# Nanobody mutations at the surface of an ArsR family regulator

A glutamine at the end of a helix, with an arginine and a patch of leucines nearby, marks the site on this ArsR family transcriptional regulator from Planctomycetia. The binder is a nanobody. Its structures and all effects on binding come from computational prediction, so they are plausible estimates rather than measurements.

Target sequence: MTAAMSQPSEPSDVPGVDACASYLKALADPHRLQIIRALQQGAMSVSDIALLLELEIANASHHLRVLYHAQIVTTHKEGKFVYYDLNPAFLKSKAASSFDFGCCKFDLRNLE

Starting nanobody: EVQLVESGGGLVQAGGSLRLSCVASGIDVSISFMAWYRQPPGNERDWVATIFLELIRYADSVKGRFTVSRDNAKNTLYLQMNSLEPEDTATYYCWDKRNNIWGQGTLVTVSS

Structure prediction before any mutation:
């Protein structure tokens, strides 16, 4: 099992089965895991990610859109470019080593 | 606090080689998103290479001639530069993305 179940927090913080499954599905791809590890180091544009992973722009954009729709990443503009960053709602700090979805924690340190 | 200190620059004949070092403190090079940049005299800084975990990427102008590596025990990033050309003349900087910290730079001069 690639993610460990955590102790439930407050009832309002525990997503239902469908929401939890959607988070896990968004993370179940090697490129998307690499994107998350890279974003721990700071926000990146689609072109930064495409270069880093040697992907076509459309492919990198697709992966980012999947993560965005699952709310795992957020966006902001700096000048002409859109940058993606990890959603702080799932992290205790930007330096955090795990995502806390309420139903489980996903340990980012072990993704090499 | 985070510090990066470059060294290894100098004067070299065209076709020669140099190895630059970037000694880091306050970060762990083995897991950091780091890059080499260079600034030719009178010009903007140009991206040279990026290293993050097992992922290494090079600018087209240096691909095949330059190699990035690291020594985790010494917390040091290296840039091995072979087949140097006069257009490689620049001040070389290492950069840490997470903290947005630059080293002081080390000057490389390639004479014809």
């Amino acid at each position: 099992m690639t993610a460990a179940m955590s102790q439930p927090s407050e009832p309002s913080d525990v997503p239902g089965v469908d929401a939890c499954a959607s988070y896990l599905k968004a993370l179940a791809d090697p490129h998307r895991l690499q994107i998350i590890r890279a974003l721990q180091q700071g926000a990146m544009s689609v072109s930064d990610i495409a270069l880093l992973l040697e992907l076509e722009i459309a492919n990198a954009s697709h992966h980012l859109r999947v993560l965005y729709h699952a709310q795992i990443v957020t966006t902001h503009k700096e000048g002409k470019f859109v940058y993606y960053d990890l959603n702080p709602a799932f992290l205790k700090s930007k330096a955090a080593s795990s995502f806390d979805f309420g139903c489980c924690k996903f340990d980012l340190r072990n993704l090499e | 606090e985070v510090q990066l200190v470059e060294s290894g620059g100098g004067l070299v004949q065209a076709g020669g080689s140099l190895r630059l070092s970037c000694v880091a403190s306050g970060i762990d090079v083995s897991i950091s998103f780091m890059a080499w940049y260079r600034q030719p005299p009178g010009n903007e800084r140009d991206w040279v290479a990026t290293i993050f975990l097992e992922l290494i990427r090079y600018a087209d102008s240096v691909k095949g001639r330059f190699t990035v590596s690291r020594d985790n025990a010494k917390n040091t990033l290296y840039l091995q530069m072979n087949s140097l050309e006069p257009e490689d003349t620049a001040t070389y900087y290492c950069w840490d993305k997470r903290n947005n910290i630059w080293g002081q730079g080390t000057l490389v001069t390639v004479s014809s």

Residues are numbered sequentially along each chain, not by an antibody scheme. The target's glutamine, Q41, initially meets nanobody F33 in CDR1, F52 in CDR2, and K97 and R98 in CDR3. Framework W47 and CDR2 residues L55 and R57 lie against the target's L51 or L52, while nanobody E54 forms a salt bridge with target R37.

All mutations are in the nanobody. Each mutant is compared with the parent sequence, the best design up to that point.

## K97N and R98F

The K97N/R98F mutant is predicted to bind much more weakly. In the parent, K97 lies along target Q41, G42 and M44 and hydrogen-bonds to the A43 backbone, while R98 pairs its backbone with that of Q41. The mutant has no reliable placement. Asparagine may be too short to replace lysine, but the two mutations cannot be judged separately.

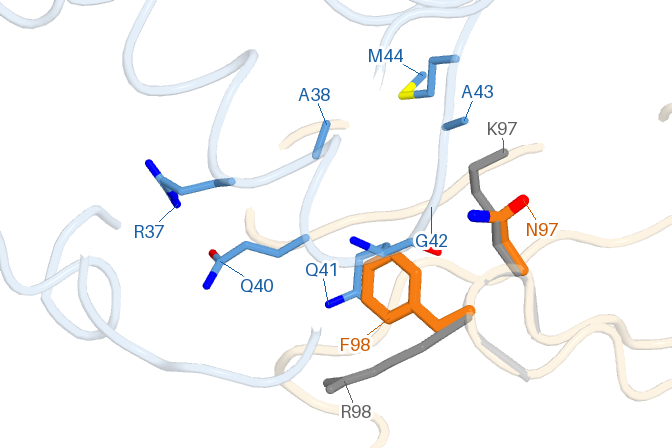
K97N and R98F laid onto the parent's pose near target Q41, G42, A43 and M44, with old side chains gray, new ones orange and target residues blue. Here and below, any dashes link polar atoms that lie close in one sampled model; the text follows the consensus of the predictions, so the two can differ.

## L55N and R98T

Combining L55N with R98T also gives much weaker predicted binding. L55 normally rests against target L52, a hydrophobic contact that polar asparagine is unlikely to reproduce. Threonine also shortens the side chain beside target Q41. The complex is too uncertain to show which matters more.

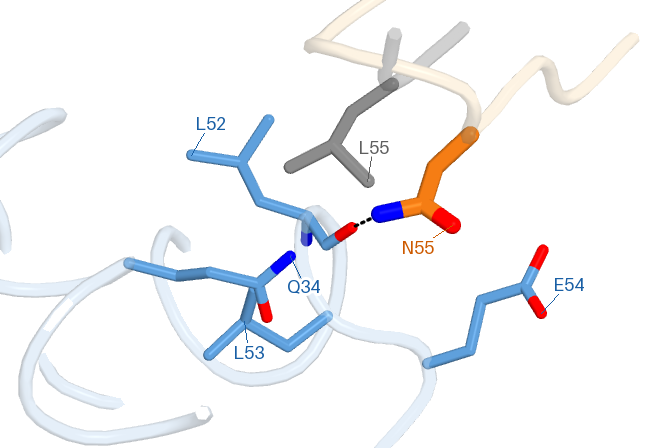
L55N with target Q34, L52, L53 and E54.

## R57F and R98M

With R57F and R98M, the nanobody is expected to bind far more weakly. R57 hydrogen-bonds to the backbone of target L51 and L52, touches L52 and E54, and forms a salt bridge with E54. A phenyl ring supplies neither hydrogen bonds nor charge. No dependable pose emerges, and the loss of arginine beside target Q41 may contribute too.

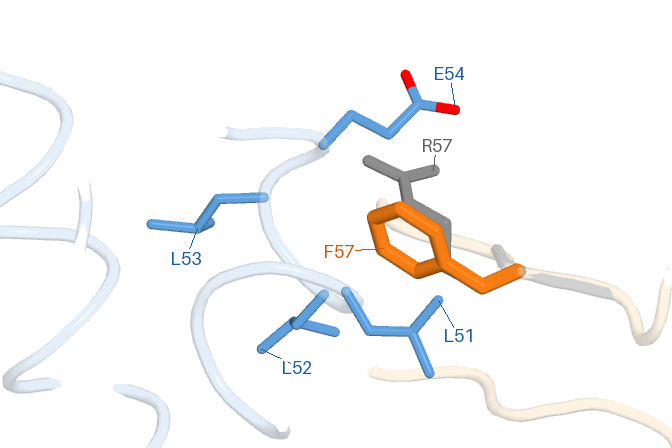
R57F laid onto the parent's pose beside target L51, L52 and E54.

## F52H and L55I

The F52H/L55I pair is predicted to bind much more weakly and has no well-defined pose. The F52 ring spans target R37, A38 and Q41, where histidine would offer a smaller, more polar surface. Isoleucine branches closer to the backbone than L55 and may fit target L52 differently. Either could be responsible.

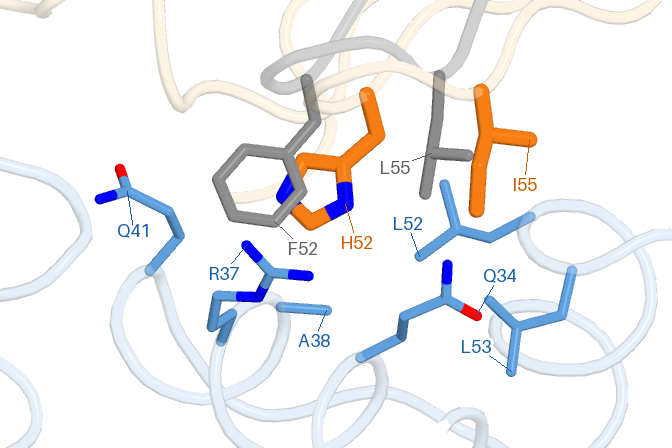
F52H and L55I near target R37, A38, Q41 and L52.

## R57V

R57V alone makes predicted binding much weaker, leaving the nanobody's position unresolved. Short, nonpolar valine cannot bond to the backbone of target L51 and L52 or pair with target E54. This suggests that the arginine's polar contacts help anchor CDR2.

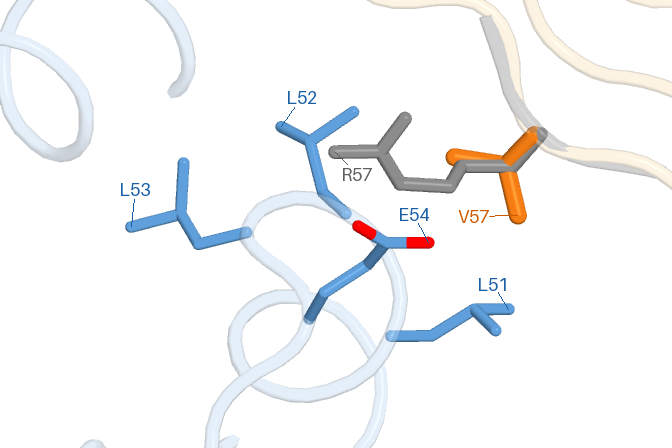
R57V laid onto the parent's pose beside target L51, L52 and E54.

## F33L

The F33L mutant is predicted to bind much more tightly and becomes the parent sequence. Leucine keeps the backbone hydrogen bond and packing with target Q41 but gives up the ring's contacts with M44 and L52. Nanobody F52 now reaches target L52. A smaller hydrophobic residue may therefore let the neighboring ring settle more comfortably.

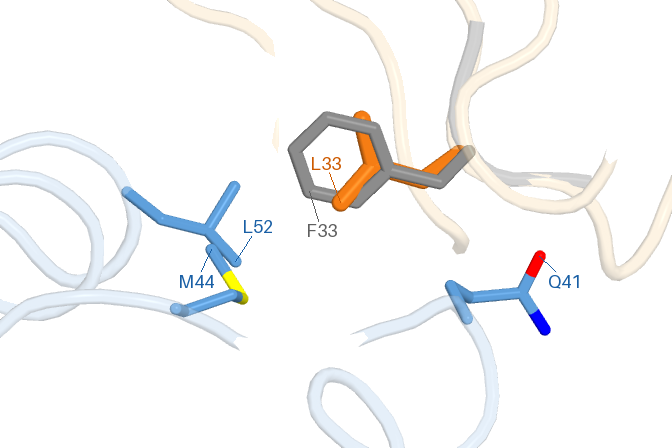
F33L with target Q41, M44 and L52.

## L55Y

Introducing L55Y is predicted to weaken binding greatly. Where leucine touches target L52, tyrosine meets L53 instead, and nanobody W47 loses contact with target L51. The larger side chain seems to shift the nanobody on the leucine patch.

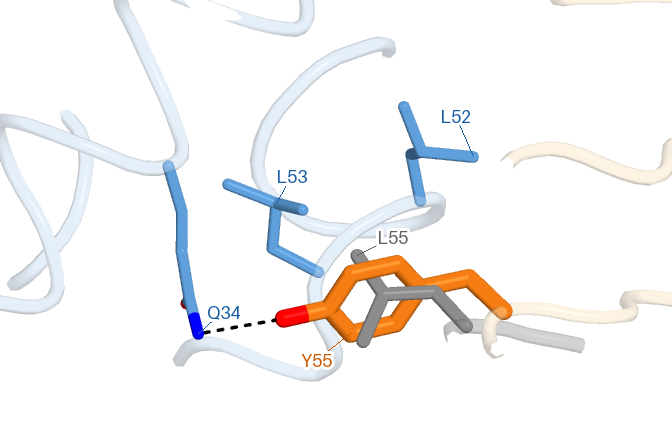
L55Y with target Q34, L52 and L53.

## L33I and R57N

Together, L33I and R57N yield a mutant predicted to bind more weakly. I33 touches target A38, Q41 and L52 but lacks the backbone hydrogen bond to Q41. N57 retains only the bond to the target's L52 backbone, without the salt bridge. Elsewhere, W47 leaves target L51, F52 leaves Q41 and gains L53, and L55 moves from L52 to L53. This rearrangement cannot be assigned to either mutation alone.

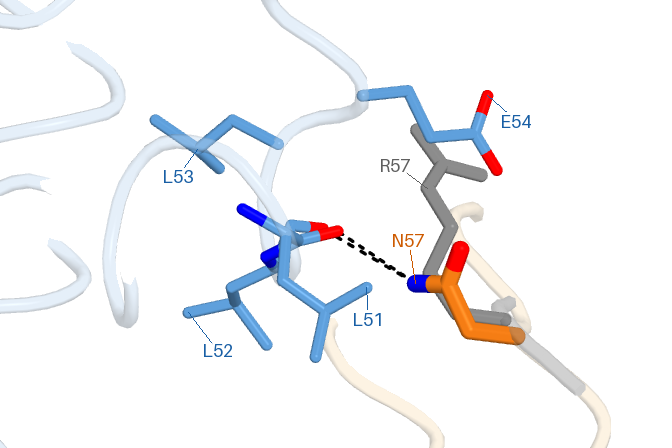
R57N with target L51, L52, L53 and E54.

## I31L and L55F

Weaker binding is predicted for I31L with L55F. In CDR1, I31 only grazes target R37 and Q41, and leucine grazes Q41 alone. F55 exchanges target L52 for Q34 and L53, while R57 gains contact with target L51. The ring's displacement resembles that of tyrosine and is a plausible cause, though L55F is not tested alone.

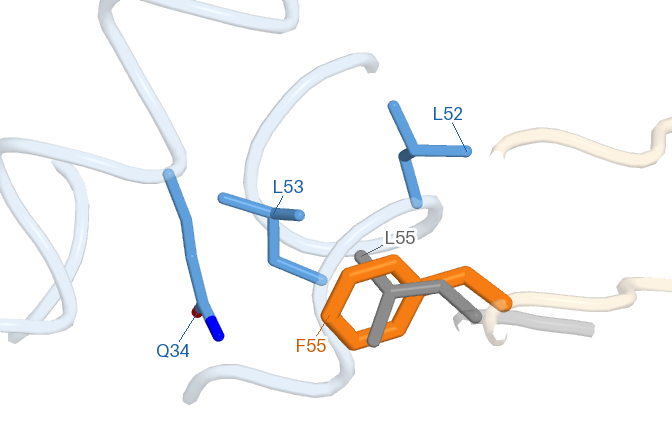
L55F with target Q34, L52 and L53.

## R57K

Although R57K preserves the charge, the mutant is predicted to bind much more weakly and cannot be placed reliably. Lysine lacks the broad guanidinium group that presumably lets arginine engage target E54 and the L51 and L52 backbone together. Hydrogen-bond geometry may matter more than charge, since the uncharged N57 mutant keeps a backbone bond and a defined pose.

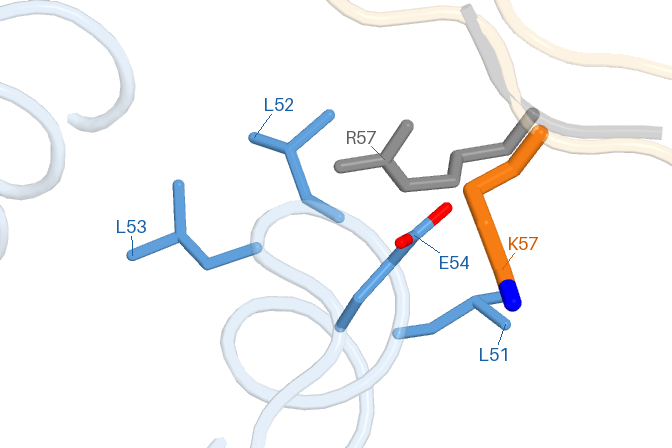
R57K with target L51, L52 and E54.

## L33S

L33S is expected to make the nanobody bind far more weakly, with no convincing pose. Serine could in principle keep the backbone bond to target Q41, but it removes most of leucine's nonpolar surface. Taken with F33L, this suggests that the position favors a medium-sized hydrophobic residue.

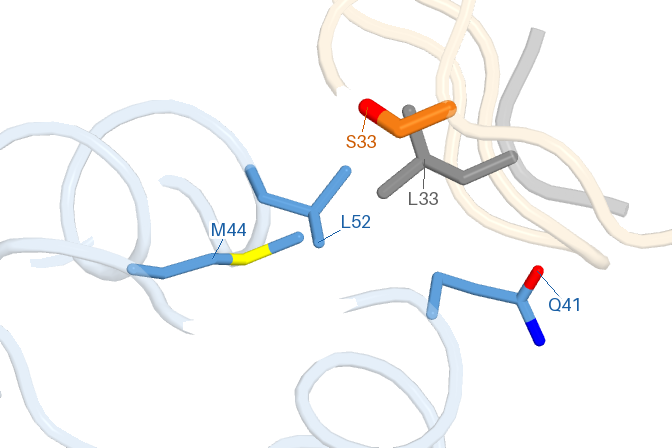
L33S with target Q41, M44 and L52.

## S32R and N99S

The S32R/N99S mutant is predicted to bind more tightly and is carried forward as the parent sequence. Position 32 in CDR1 only brushes target Q41 before and after, and position 99 in CDR3 has no persistent target contact in either form. Their own contacts do not explain the gain. Neighboring I31 forms a backbone hydrogen bond to Q41 in the new parent, so an indirect effect on loop shape is possible.

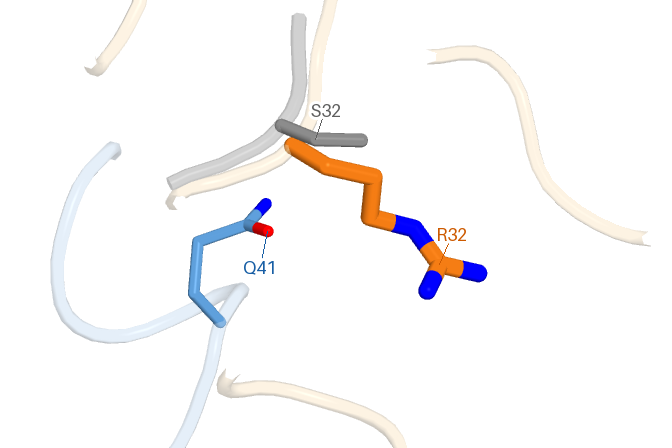
S32R beside target Q41.

## K97S

For K97S, predicted binding is much weaker and the pose is unresolved. Serine is too short to lie along target Q41, G42 and M44 while reaching the A43 backbone. This single mutation suggests that lysine's length and terminal amine suit the target loop.

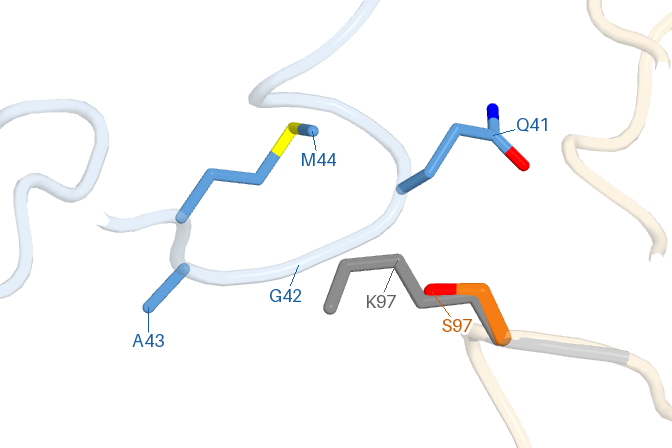
K97S laid onto the parent's pose near target Q41, G42, A43 and M44.

## I31P and L55F

Pairing I31P with L55F produces a nanobody predicted to bind more weakly. Proline, which has no backbone NH and restricts the loop, loses the hydrogen bond to target Q41 and touches N110 instead. F55 again leaves target L52 for Q34 and L53. Both changes could contribute.

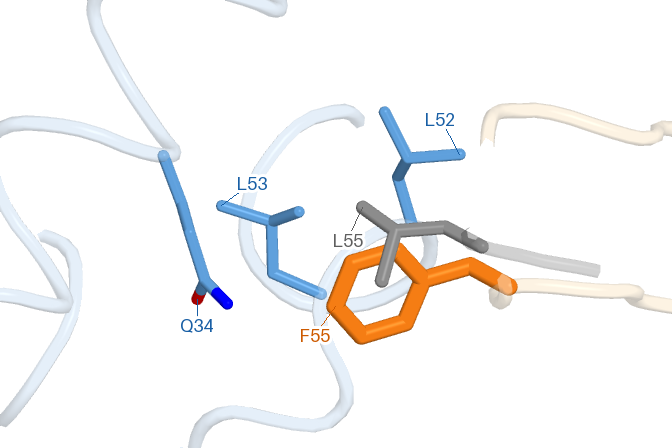
L55F with target Q34, L52 and L53.

## F52I and L55Y

The F52I/L55Y mutant is predicted to bind much more weakly. Isoleucine removes the flat ring covering target R37, A38, Q41 and L52, and tyrosine replaces the leucine against L52. No trustworthy pose remains. Since L55Y is already very unfavorable alone, this says little about F52I itself.

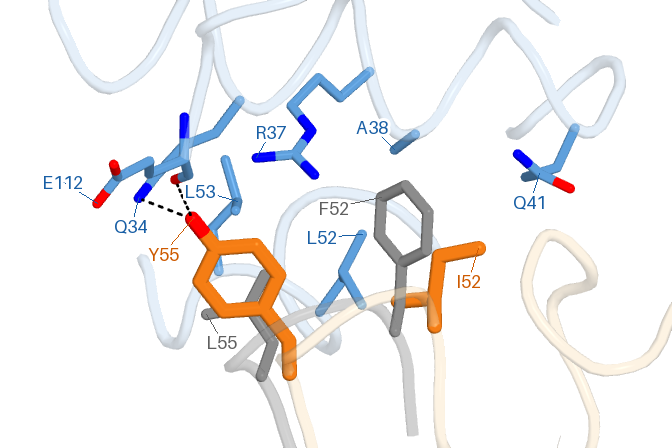
F52I and L55Y near target R37, A38, Q41 and L52.

## I31R and K97F

With I31R and K97F, the nanobody is predicted to bind far more weakly, and in a different pose. R31 loses the backbone bond to target Q41 and only skims L51. F97 abandons the G42–M44 loop, contacting target R37, A38, L52 and L53 and bonding to R37 through its backbone. These new contacts apparently fail to replace the original arrangement around Q41.

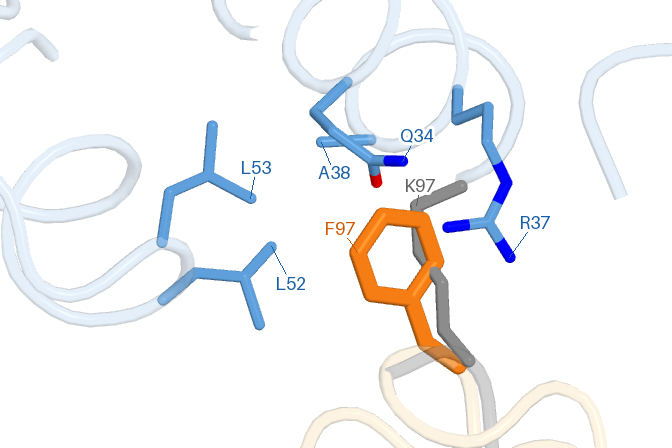
K97F near target R37, A38, L52 and L53, with the parent laid onto the new pose.

## L55I and R98Y

L55I combined with R98Y gives much weaker predicted binding. Y98 preserves the arginine's backbone pairing and packing with target Q41, whereas I55 trades firm contact with target L52 for glancing ones with Q34, L52 and L53. The contacts point toward position 55, but an effect of losing the charge at 98 cannot be excluded.

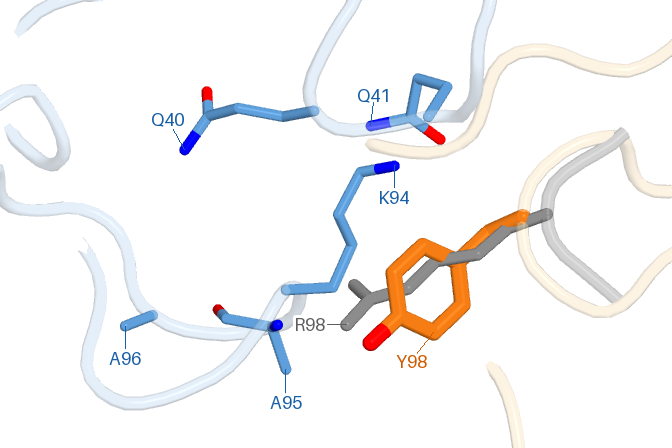
R98Y near target Q40, Q41, K94 and A96.

## The resulting design

The best design carries S32R, F33L and N99S. It is predicted to bind much more tightly than the starting nanobody, with moderate confidence in the modelled interface.

Final nanobody: EVQLVESGGGLVQAGGSLRLSCVASGIDVSIRLMAWYRQPPGNERDWVATIFLELIRYADSVKGRFTVSRDNAKNTLYLQMNSLEPEDTATYYCWDKRSNIWGQGTLVTVSS

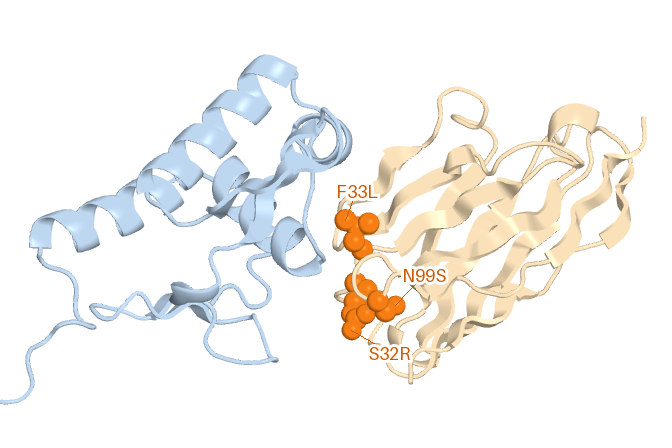
The whole final complex, with the target pale blue, the nanobody pale orange and side chains that differ from the start as orange spheres.

## What the target wants from a binder

The predictions favor a binder that surrounds target Q41 with backbone hydrogen bonds, here from positions 31, 33 and 98. Leucine is the preferred side chain at 33, where phenylalanine appears too large and serine too small. A long lysine at 97 follows the adjoining target loop and bonds to A43.

At the leucine patch, the predictions favor W47 against target L51, L55 against L52, and an arginine at 57 linking their backbone to target E54. F52 bridges this patch and the helix bearing R37, A38 and Q41. The evidence for keeping F52, I31 and R98 is less direct, because they change only in double mutants, and W47 is never varied. R32 and S99 are favored as a pair, for unclear reasons.

The changes to avoid are aromatic rings at 55, shortening of 97, a small polar residue at 33 and replacement of R57, even by lysine. New hydrophobic contacts are no guarantee of improvement: mutants that gain contact with target L53 while giving up the parent's contacts at L52 or Q41 are consistently predicted to bind more weakly.